The target is an anti-sigma factor antagonist from Actinoplanes. The site is a mostly helical surface, where hydrophobic side chains lie among polar and charged ones.

Target sequence: MSFLHEYEGRYPQDDLAPLVMAVRDVDAVVALAGEIDMDNAAQVRQFLDGVLQREQPRNLVIDMGEVTFLGSAGIHALLHCHTNADRLGSRLEIQHIRPQIQQVLEICGVTDMFHVSV

We start from this antibody Fv: VH: EVQLVESGGGLVQPGGSLRLSCVASGLTFSGYVASWVRQAPGKGLEWVSAISGSSGSTYYSDSVKGRFTISRDSSMNTLYLQMDSLRVEDTAVYFCARDGLTYDDDSGYTPGWFVYWGQGTLVTVSS VL: QSVVTQPPSVSAAPGQKVTISCSGGSFGSNILFLSWYQQLPGTAPKLLIYDVSKRPSGIPDRFSGSKSGTSATLDITGLQTGDEADYYCGTIDTSNTSMVFGGGTKLTVL

Structure prediction before any mutation:
């Protein structure tokens, strides 16, 4: 059973008072760890939805370096996150994904929807 | 309007080589997972190989690994299968297939692999 | 490594229901995105069901899919003589990073 970690990232406060205009160039970073399958995929989805809604980041970065397994329910949670991010104008990026998991995403045909980086 | 058309099949001796082609019209191979799937006479479907859309990484079944090479040419919208060191058990109809993402209101995009199929080209390996 | 297994044949009369099983490893772990394909005699396969239970546009709802434990099933109700075909389950096997088909099930409509 994997457990979701609280992300670290804050909006900077408005620097343009009394003209209130915030330029948000803030990443939200979420680290996922362990095995993601049907037992916890709903929790992963709900957590990522919450980050997107509350923070409305320019980039949502998902660090998957400690994810050791990703089942179909986990892939669905990430696809849902991509759809929500796209709708909200956020870019979704996956970092540090292990080679075995990256190969699964590639053969499933979903890699282009996730911006996978080092 | 959507078509995948395979060609290059034929009769070849054991140890020989063939190159299969699959030309797409009405859809593109670029950005999608494309596969070769074969079916020996009177037998079931067997996945042979796939090439990923984003990275161009290639994947092979154990039965063909080291002997077959999948590739594609985006400018010609064509998928290839180079088959070397052919064996009698490679005798089959070879289908070209491409994946797709399907959309559904509840879950969003979902992979649907082998969404599009060609009609196949026959490879016969016989001494 | 995980392999999926299908019965070699099933049969039923027109108007009846058949169930075709696809058995193998733990669905949702090493076996991903299970799909069903129909192959009419002398033709290429056609996608019937993707991701266990979802129907592509144009597939009638008398075709349905489900899973339980280590088994997935394709149900065909209201059988018609035109349903006489071979049916394959297919999946992605993460243990080998490969695509895998079951052995196929021949449906005869009597």
């Amino acid at each position: 059973m994997s457990f979701l970690h609280e992300y670290e990232g804050r909006y900077p406060q408005d620097d343009l008072a009394p003209l209130v205009m915030a330029v948000r160039d803030v990443d939200a970073v979420v680290a996922l760890a362990g095995e993601i399958d049907m037992d916890n995929a709903a929790q992963v989805r709900q957590f990522l939805d919450g980050v997107l809604q509350r923070e409305q980041p320019r980039n949502l970065v998902i660090d998957m370096g400690e994810v050791t397994f990703l089942g179909s329910a986990g892939i669905h949670a990430l696809l849902h996150c991509h759809t929500n991010a796209d709708r909200l104008g956020s870019r979704l990026e996956i970092q540090h994904i292990r080679p075995q998991i990256q190969q699964v995403l590639e053969i499933c045909g979903v890699t282009d929807m996730f911006h996978v980086s080092v | 309007e959507v078509q995948l058309v395979e060609s290059g099949g034929g009769l070849v001796q054991p140890g020989g080589s063939l190159r299969l082609s699959c030309v797409a019209s009405g859809l593109t191979f670029s950005g999608y997972v494309a596969s070769w799937v074969r079916q020996a006479p009177g037998k079931g479907l067997e996945w042979v190989s796939a090439i990923s859309g984003s990275s161009g990484s290639t994947y092979y079944s154990d039965s063909v690994k080291g002997r077959f090479t999948i590739s594609r040419d985006s400018s010609m919208n064509t998928l290839y299968l180079q088959m070397d060191s052919l064996r009698v058990e490679d005798t089959a109809v070879y289908f070209c297939a491409r994946d797709g993402l399907t959309y559904d209101d509840d879950s969003g995009y979902t992979p649907g692999w082998f969404v599009y199929w060609g009609q196949g080209t026959l490879v016969t390996v016989s001494s | 490594q995980s392999v999926v297994t299908q019965p070699p044949s099933v049969s039923a009369a027109p108007g009846q229901k058949v169930t075709i099983s696809c058995s193998g490893g733990s669905f949702g772990s090493n076996i991903l995105f299970l799909s069903w394909y129909q192959q009419l005699p002398g033709t290429a396969p056609k996608l019937l069901i993707y991701d266990v239970s979802k129907r592509p546009s144009g597939i009638p709802d008398r075709f349905s899919g489900s899973k339980s434990g280590t088994s997935a099933t394709l149900d065909i109700t209201g059988l018609q003589t035109g349903d006489e075909a071979d049916y394959y389950c297919g999946t992605i096997d993460t243990s080998n990073t490969s695509m895998v088909f079951g052995g196929g099930t021949k449906l005869t409509v009597l």

Every structure and outcome here comes from computation, not from experiment. Numbering is sequential along each chain. Antibody residues carry VH or VL, and the others belong to the target.

We begin with VH Ser52Gly, at a serine that only grazes Glu106. The design ranks about level with the start, which stays the running best. Glycine makes no lasting contact, so the serine side chain probably contributes little here.

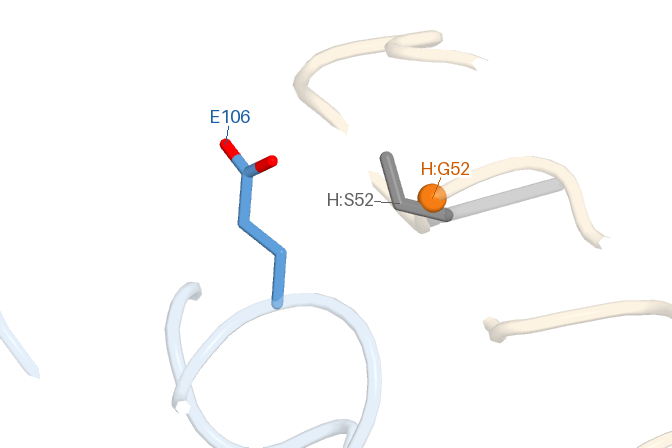
VH Ser52Gly beside Glu106, with the old side chain gray, the new residue orange and the target blue. Throughout, dashed lines are the polar contacts of just the one model drawn; some don't hold up in repeat predictions, and the text doesn't count them.

Next is VH Ser54Val + VL Thr97Ile. The serine hydrogen-bonds to Asp112, and the threonine rests against Gln103. The pair is predicted to be harmless but no better, and is not kept. Valine lies against Asp112, isoleucine adds Ile107, and VH Trp113 also meets Ile107. Extra packing may offset the lost hydrogen bond.

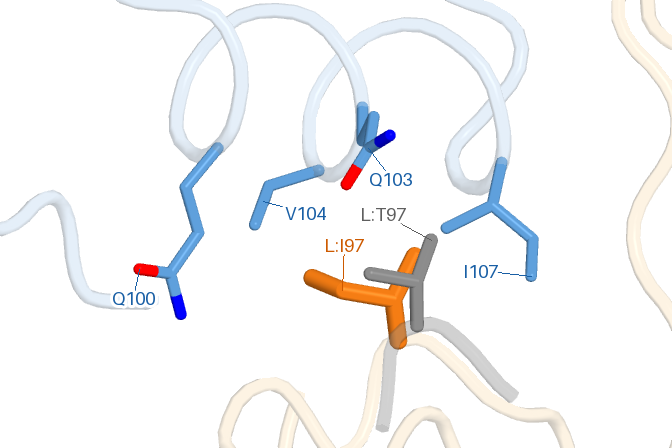
VL Thr97Ile among Gln100, Gln103, Val104 and Ile107.

VH Ser52Arg + VH Tyr109Phe changes the serine near Glu106 and a tyrosine touching Met113. The calculation strongly disfavors it. No reliable pose emerges, so we cannot tell whether arginine's bulk or the missing hydroxyl matters.

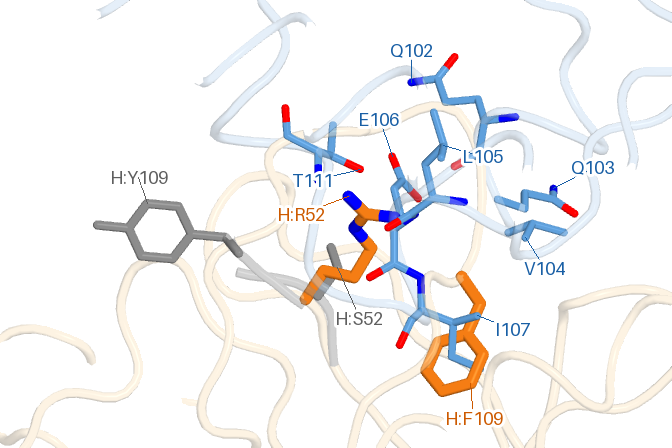
VH Ser52Arg + VH Tyr109Phe laid onto the earlier pose, with Gln103, Glu106 and Ile107.

VH Leu101Phe enlarges another residue touching Met113. The ranking hardly moves, and leucine stays. Phenylalanine meets the same methionine, and contacts gained elsewhere bring no evident benefit.

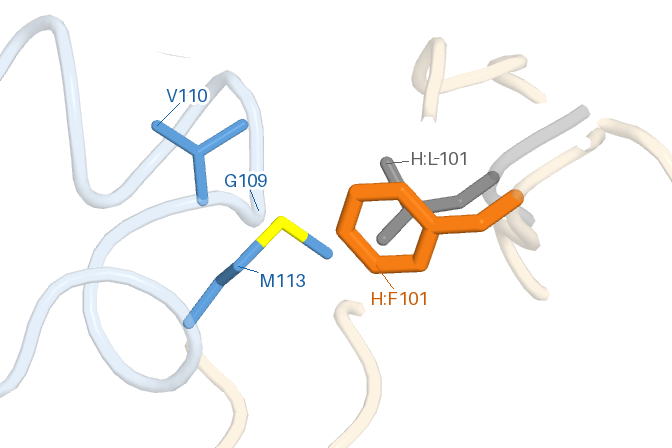
VH Leu101Phe near Gly109, Val110 and Met113.

Now take VL Thr97Val, at the threonine against Gln103. This is predicted to strengthen binding and becomes the running best. Valine keeps Gln103 and adds Ile107. Exchanging a hydroxyl for a methyl preserves the branched shape and probably suits that hydrophobic neighbor better.

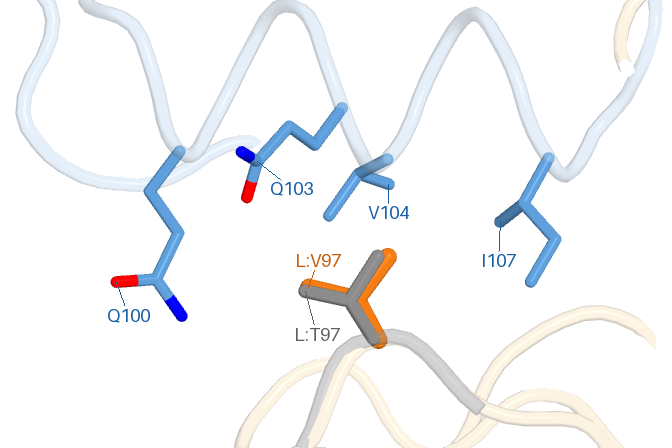
VL Thr97Val among Gln100, Gln103, Val104 and Ile107.

On that background comes VH Tyr59Glu + VL Leu32Ile. The tyrosine contacts Gln103 and Ile107 and hydrogen-bonds to Glu106, while the leucine lies against Gly71 and Ser72. The design ranks higher, and both substitutions join the running best. Glutamate hydrogen-bonds to Gln103 and still touches Ile107. Isoleucine meets Ser72, Ile75 and His76, as VL Phe33 gives up Ile75 and VL Asp51 loses its bond to His76. Branching nearer the backbone may fit this helix better, though this pair alone cannot assign credit.

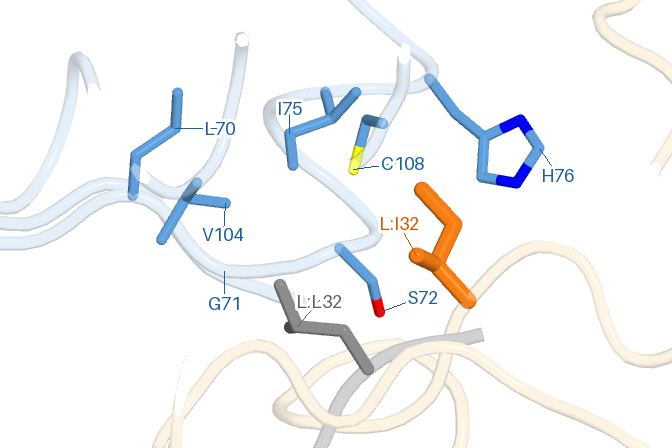
VL Leu32Ile with Gly71, Ser72, Ile75 and His76.

What about VL Ile32Leu alone, at the residue now touching Ser72, Ile75 and His76? It is predicted to weaken binding greatly. Leucine returns to Gly71 and Ser72, and VH Tyr103 loses a hydrogen bond to Arg87. Since the side chains are isomers, shape is the likely reason. We keep isoleucine.

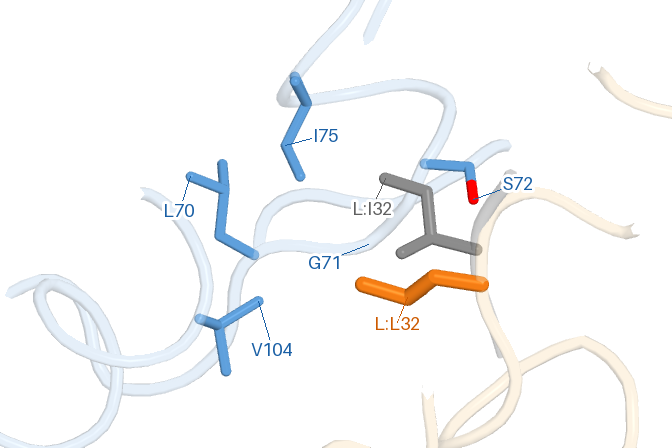
VL Ile32Leu near Gly71, Ser72 and Ile75, with the old binder laid onto the new pose.

VL Gly28Lys replaces a glycine whose backbone hydrogen-bonds to Ser72 and Ala73. This design ranks far lower. Lysine finds no steady partner, and VH Tyr109 loses His82 and Thr83. The VL loop may need glycine's flexibility to bring its backbone against the target.

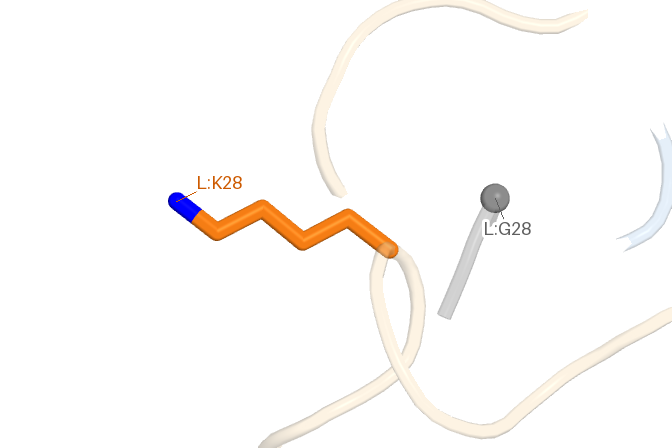
VL Gly28Lys, with the old binder laid onto the new pose and no target residue close enough to draw.

In VH Glu59Tyr + VL Thr94Ser, the glutamate starts out touching Gln103 and Ile107, and the threonine Val104. The pair is predicted to destabilize the complex. Tyrosine regains its bond to Glu106, while serine keeps Val104 and bonds to Gln100 through its backbone. Packing lost elsewhere, on Leu79, Thr83 and Glu106, may outweigh those gains.

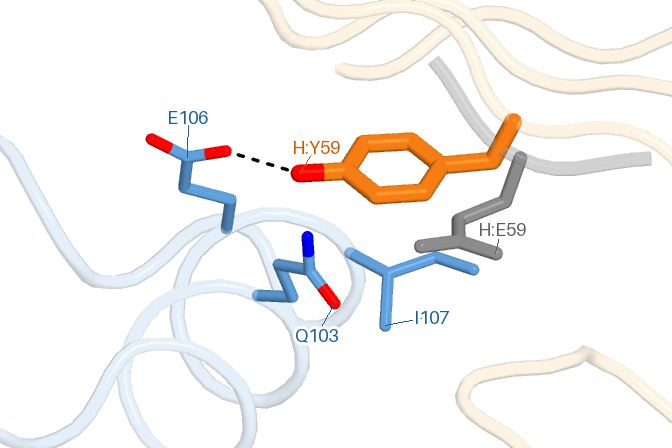
VH Glu59Tyr with Gln103, Glu106 and Ile107.

VH Glu59Tyr + VH Asp105Glu changes the same glutamate along with an aspartate whose backbone hydrogen-bonds to Arg87. It is disfavored by the calculation. Tyrosine again bonds to Glu106, but VH Glu105 has no stable contact, so losing Arg87 is a plausible cost.

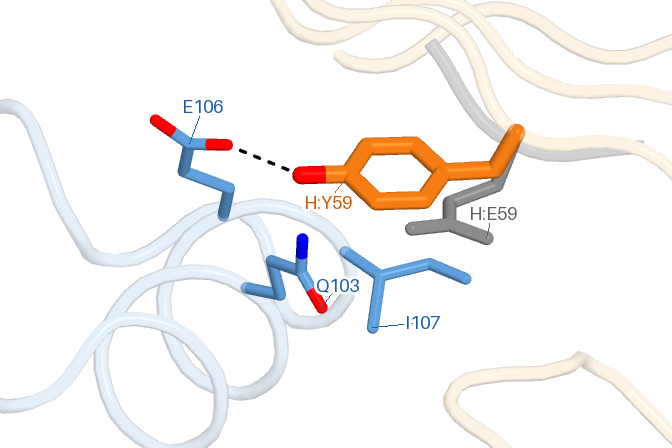
VH Glu59Tyr beside Gln103, Glu106 and Ile107.

VL Ile32Leu + VL Val52Asp alters the isoleucine against Ser72, Ile75 and His76, plus a valine with no regular target contact. The combination is predicted to be very harmful. Leucine shifts toward Gly71 again, and aspartate finds no partner. Given its result alone, leucine could account for the drop.

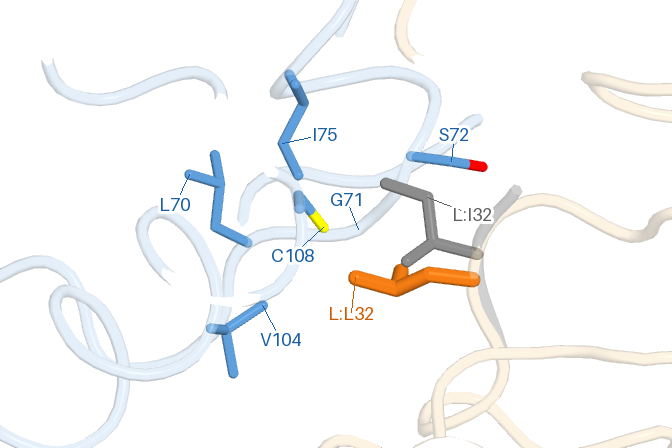
VL Ile32Leu near Gly71, Ser72 and Ile75, with the old binder superposed on the new pose.

Consider VH Asp105Glu + VL Thr94Ser, at residues contacting Arg87 and Val104 respectively. This ranks far below the running best. Its placement on the target is too uncertain for contacts to explain why.

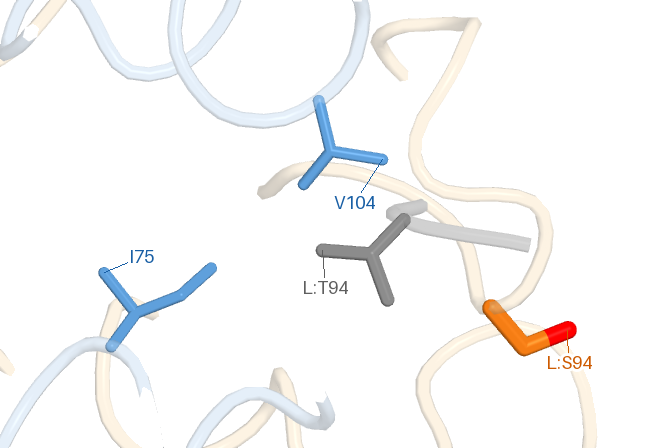
VL Thr94Ser laid onto the earlier pose, with Ile75 and Val104.

VL Asn30Gly + VL Ile32Leu changes an asparagine that brushes Ser72 and the isoleucine against that same helix. Predicted binding weakens sharply. Glycine still only skims Ser72. Leucine now reaches Ser72, Ile75 and Cys108 but misses His76, and VL Gly28 loses its bond to Ser72. Touching Ile75 is apparently not enough.

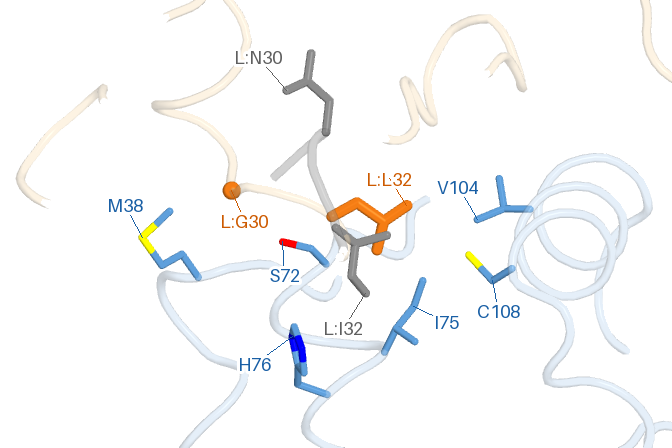
VL Asn30Gly + VL Ile32Leu with Ser72, Ile75, His76 and Cys108.

Now VH Asp105Glu comes alone, lengthening the residue whose backbone bonds to Arg87. It is strongly disfavored by the calculation. Glutamate makes no lasting contact, and backbone bonds from VH Ser54 to Asp112 and VL Gly28 to Ser72 disappear. Charge is unchanged, so the shorter aspartate may support the loop's shape.

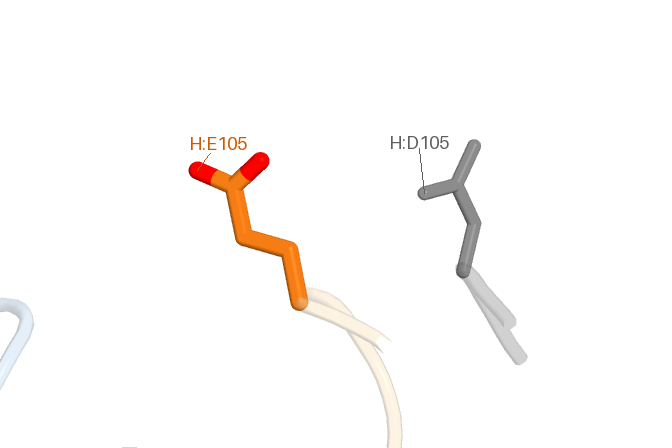
VH Asp105Glu, with the old binder laid onto the new pose and no target residue within drawing range.

Next comes VH Ser52Tyr + VL Val97Phe. In the running best, this serine touches Glu106 and bonds to its backbone, while the valine contacts Gln103, Val104 and Ile107. The pair is predicted to destabilize the complex severely. Tyrosine lies against Glu106 and Ile107 without the hydrogen bond, and phenylalanine keeps Gln103 and Val104 but loses Ile107. Either ring may be too bulky.

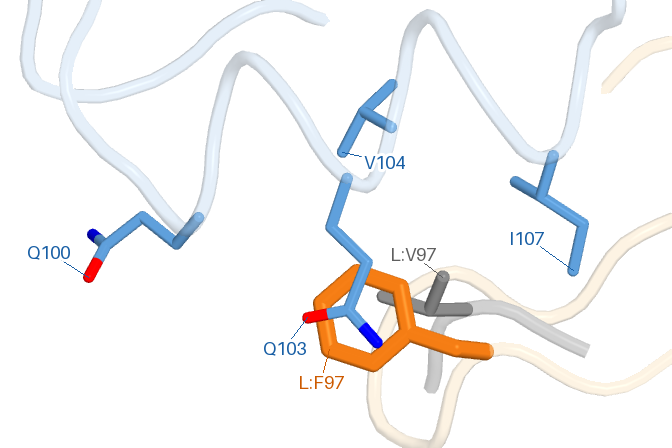
VL Val97Phe among Gln100, Gln103, Val104 and Ile107.

VL Thr94Ser by itself removes a methyl group from the residue against Val104. The design ranks much lower. Serine retains Val104 and adds a backbone bond to Gln100, while VH backbone bonds to Asp112 and Thr83 vanish. The methyl may help seat the loop, but local contacts do not explain so large an effect.

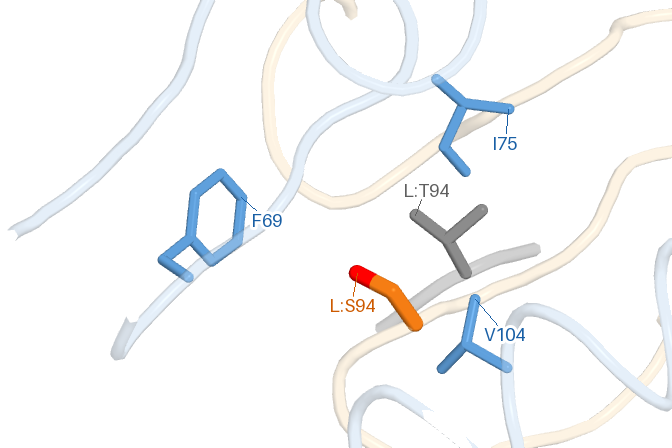
VL Thr94Ser with Phe69, Ile75 and Val104.

VH Ser55Asp + VL Phe33Tyr changes a serine hydrogen-bonded to Glu106 and a ring against His76, Leu79 and Cys108. It is predicted to be very harmful, and gives no dependable pose. Aspartate might repel Glu106, or the hydroxyl might sit poorly in a largely hydrophobic spot, but we cannot separate the two.

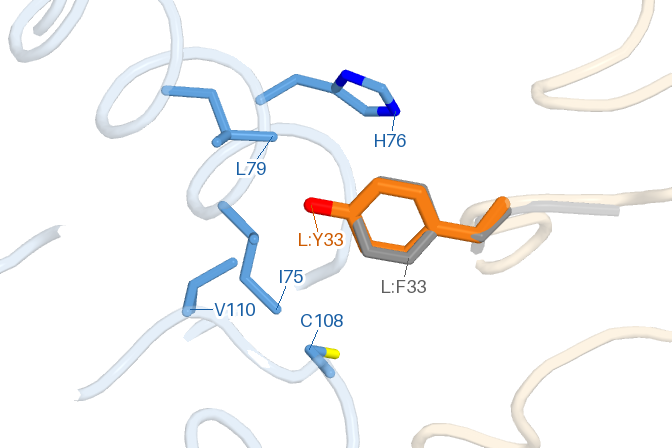
VL Phe33Tyr laid onto the earlier pose, with Ile75, His76, Leu79 and Cys108.

The best design overall is therefore VH Tyr59Glu + VL Leu32Ile + VL Thr97Val. It ranks far higher than the start, and its interface is predicted with moderate confidence.

Its sequence is: VH: EVQLVESGGGLVQPGGSLRLSCVASGLTFSGYVASWVRQAPGKGLEWVSAISGSSGSTEYSDSVKGRFTISRDSSMNTLYLQMDSLRVEDTAVYFCARDGLTYDDDSGYTPGWFVYWGQGTLVTVSS VL: QSVVTQPPSVSAAPGQKVTISCSGGSFGSNIIFLSWYQQLPGTAPKLLIYDVSKRPSGIPDRFSGSKSGTSATLDITGLQTGDEADYYCGTIDTSNVSMVFGGGTKLTVL

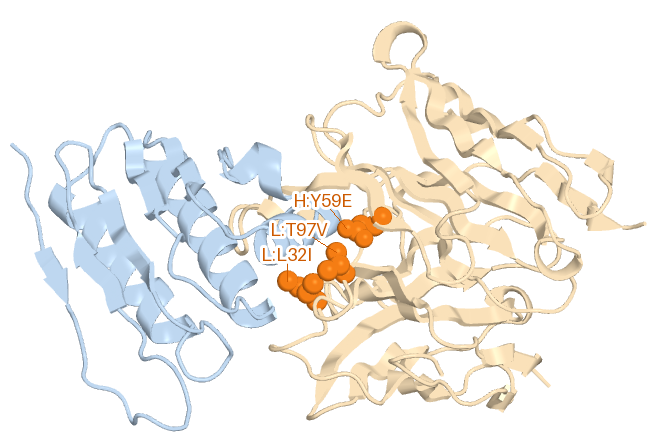
The final complex, with the target pale blue, the binder pale orange and the substituted side chains as orange spheres.

So what does this target want? The predictions favor closely fitted hydrophobic side chains on its helices: VL Ile32 against Ile75 and His76, and compact VL Val97 against Gln103, Val104 and Ile107. VL Thr94, also branched near the backbone, covers Val104, while VL Phe33, VL Ile92 and VL Met99 complete the patch around Ile107 and Cys108.

Around that patch, they favor keeping the polar contacts: VL Gly28 at Ser72 and Ala73, VH Asp105 at Arg87, VH Tyr109 at Thr83 and Asp86, and small VH serines at Glu106 and Asp112. VH Glu59 bonds to Gln103, but its own benefit is unproven, since both designs that restore tyrosine fall less than their companion substitutions do alone.

The predictions argue against leucine at VL 32, lysine at VL 28, serine at VL 94 and glutamate at VH 105. Less certainly, because these come only in pairs, they disfavor bulk at VH 52, a ring at VL 97, an acid at VH 55 and tyrosine at VL 33. On this modelled surface, even a conservative substitution can be costly when it changes a side chain's length or branching.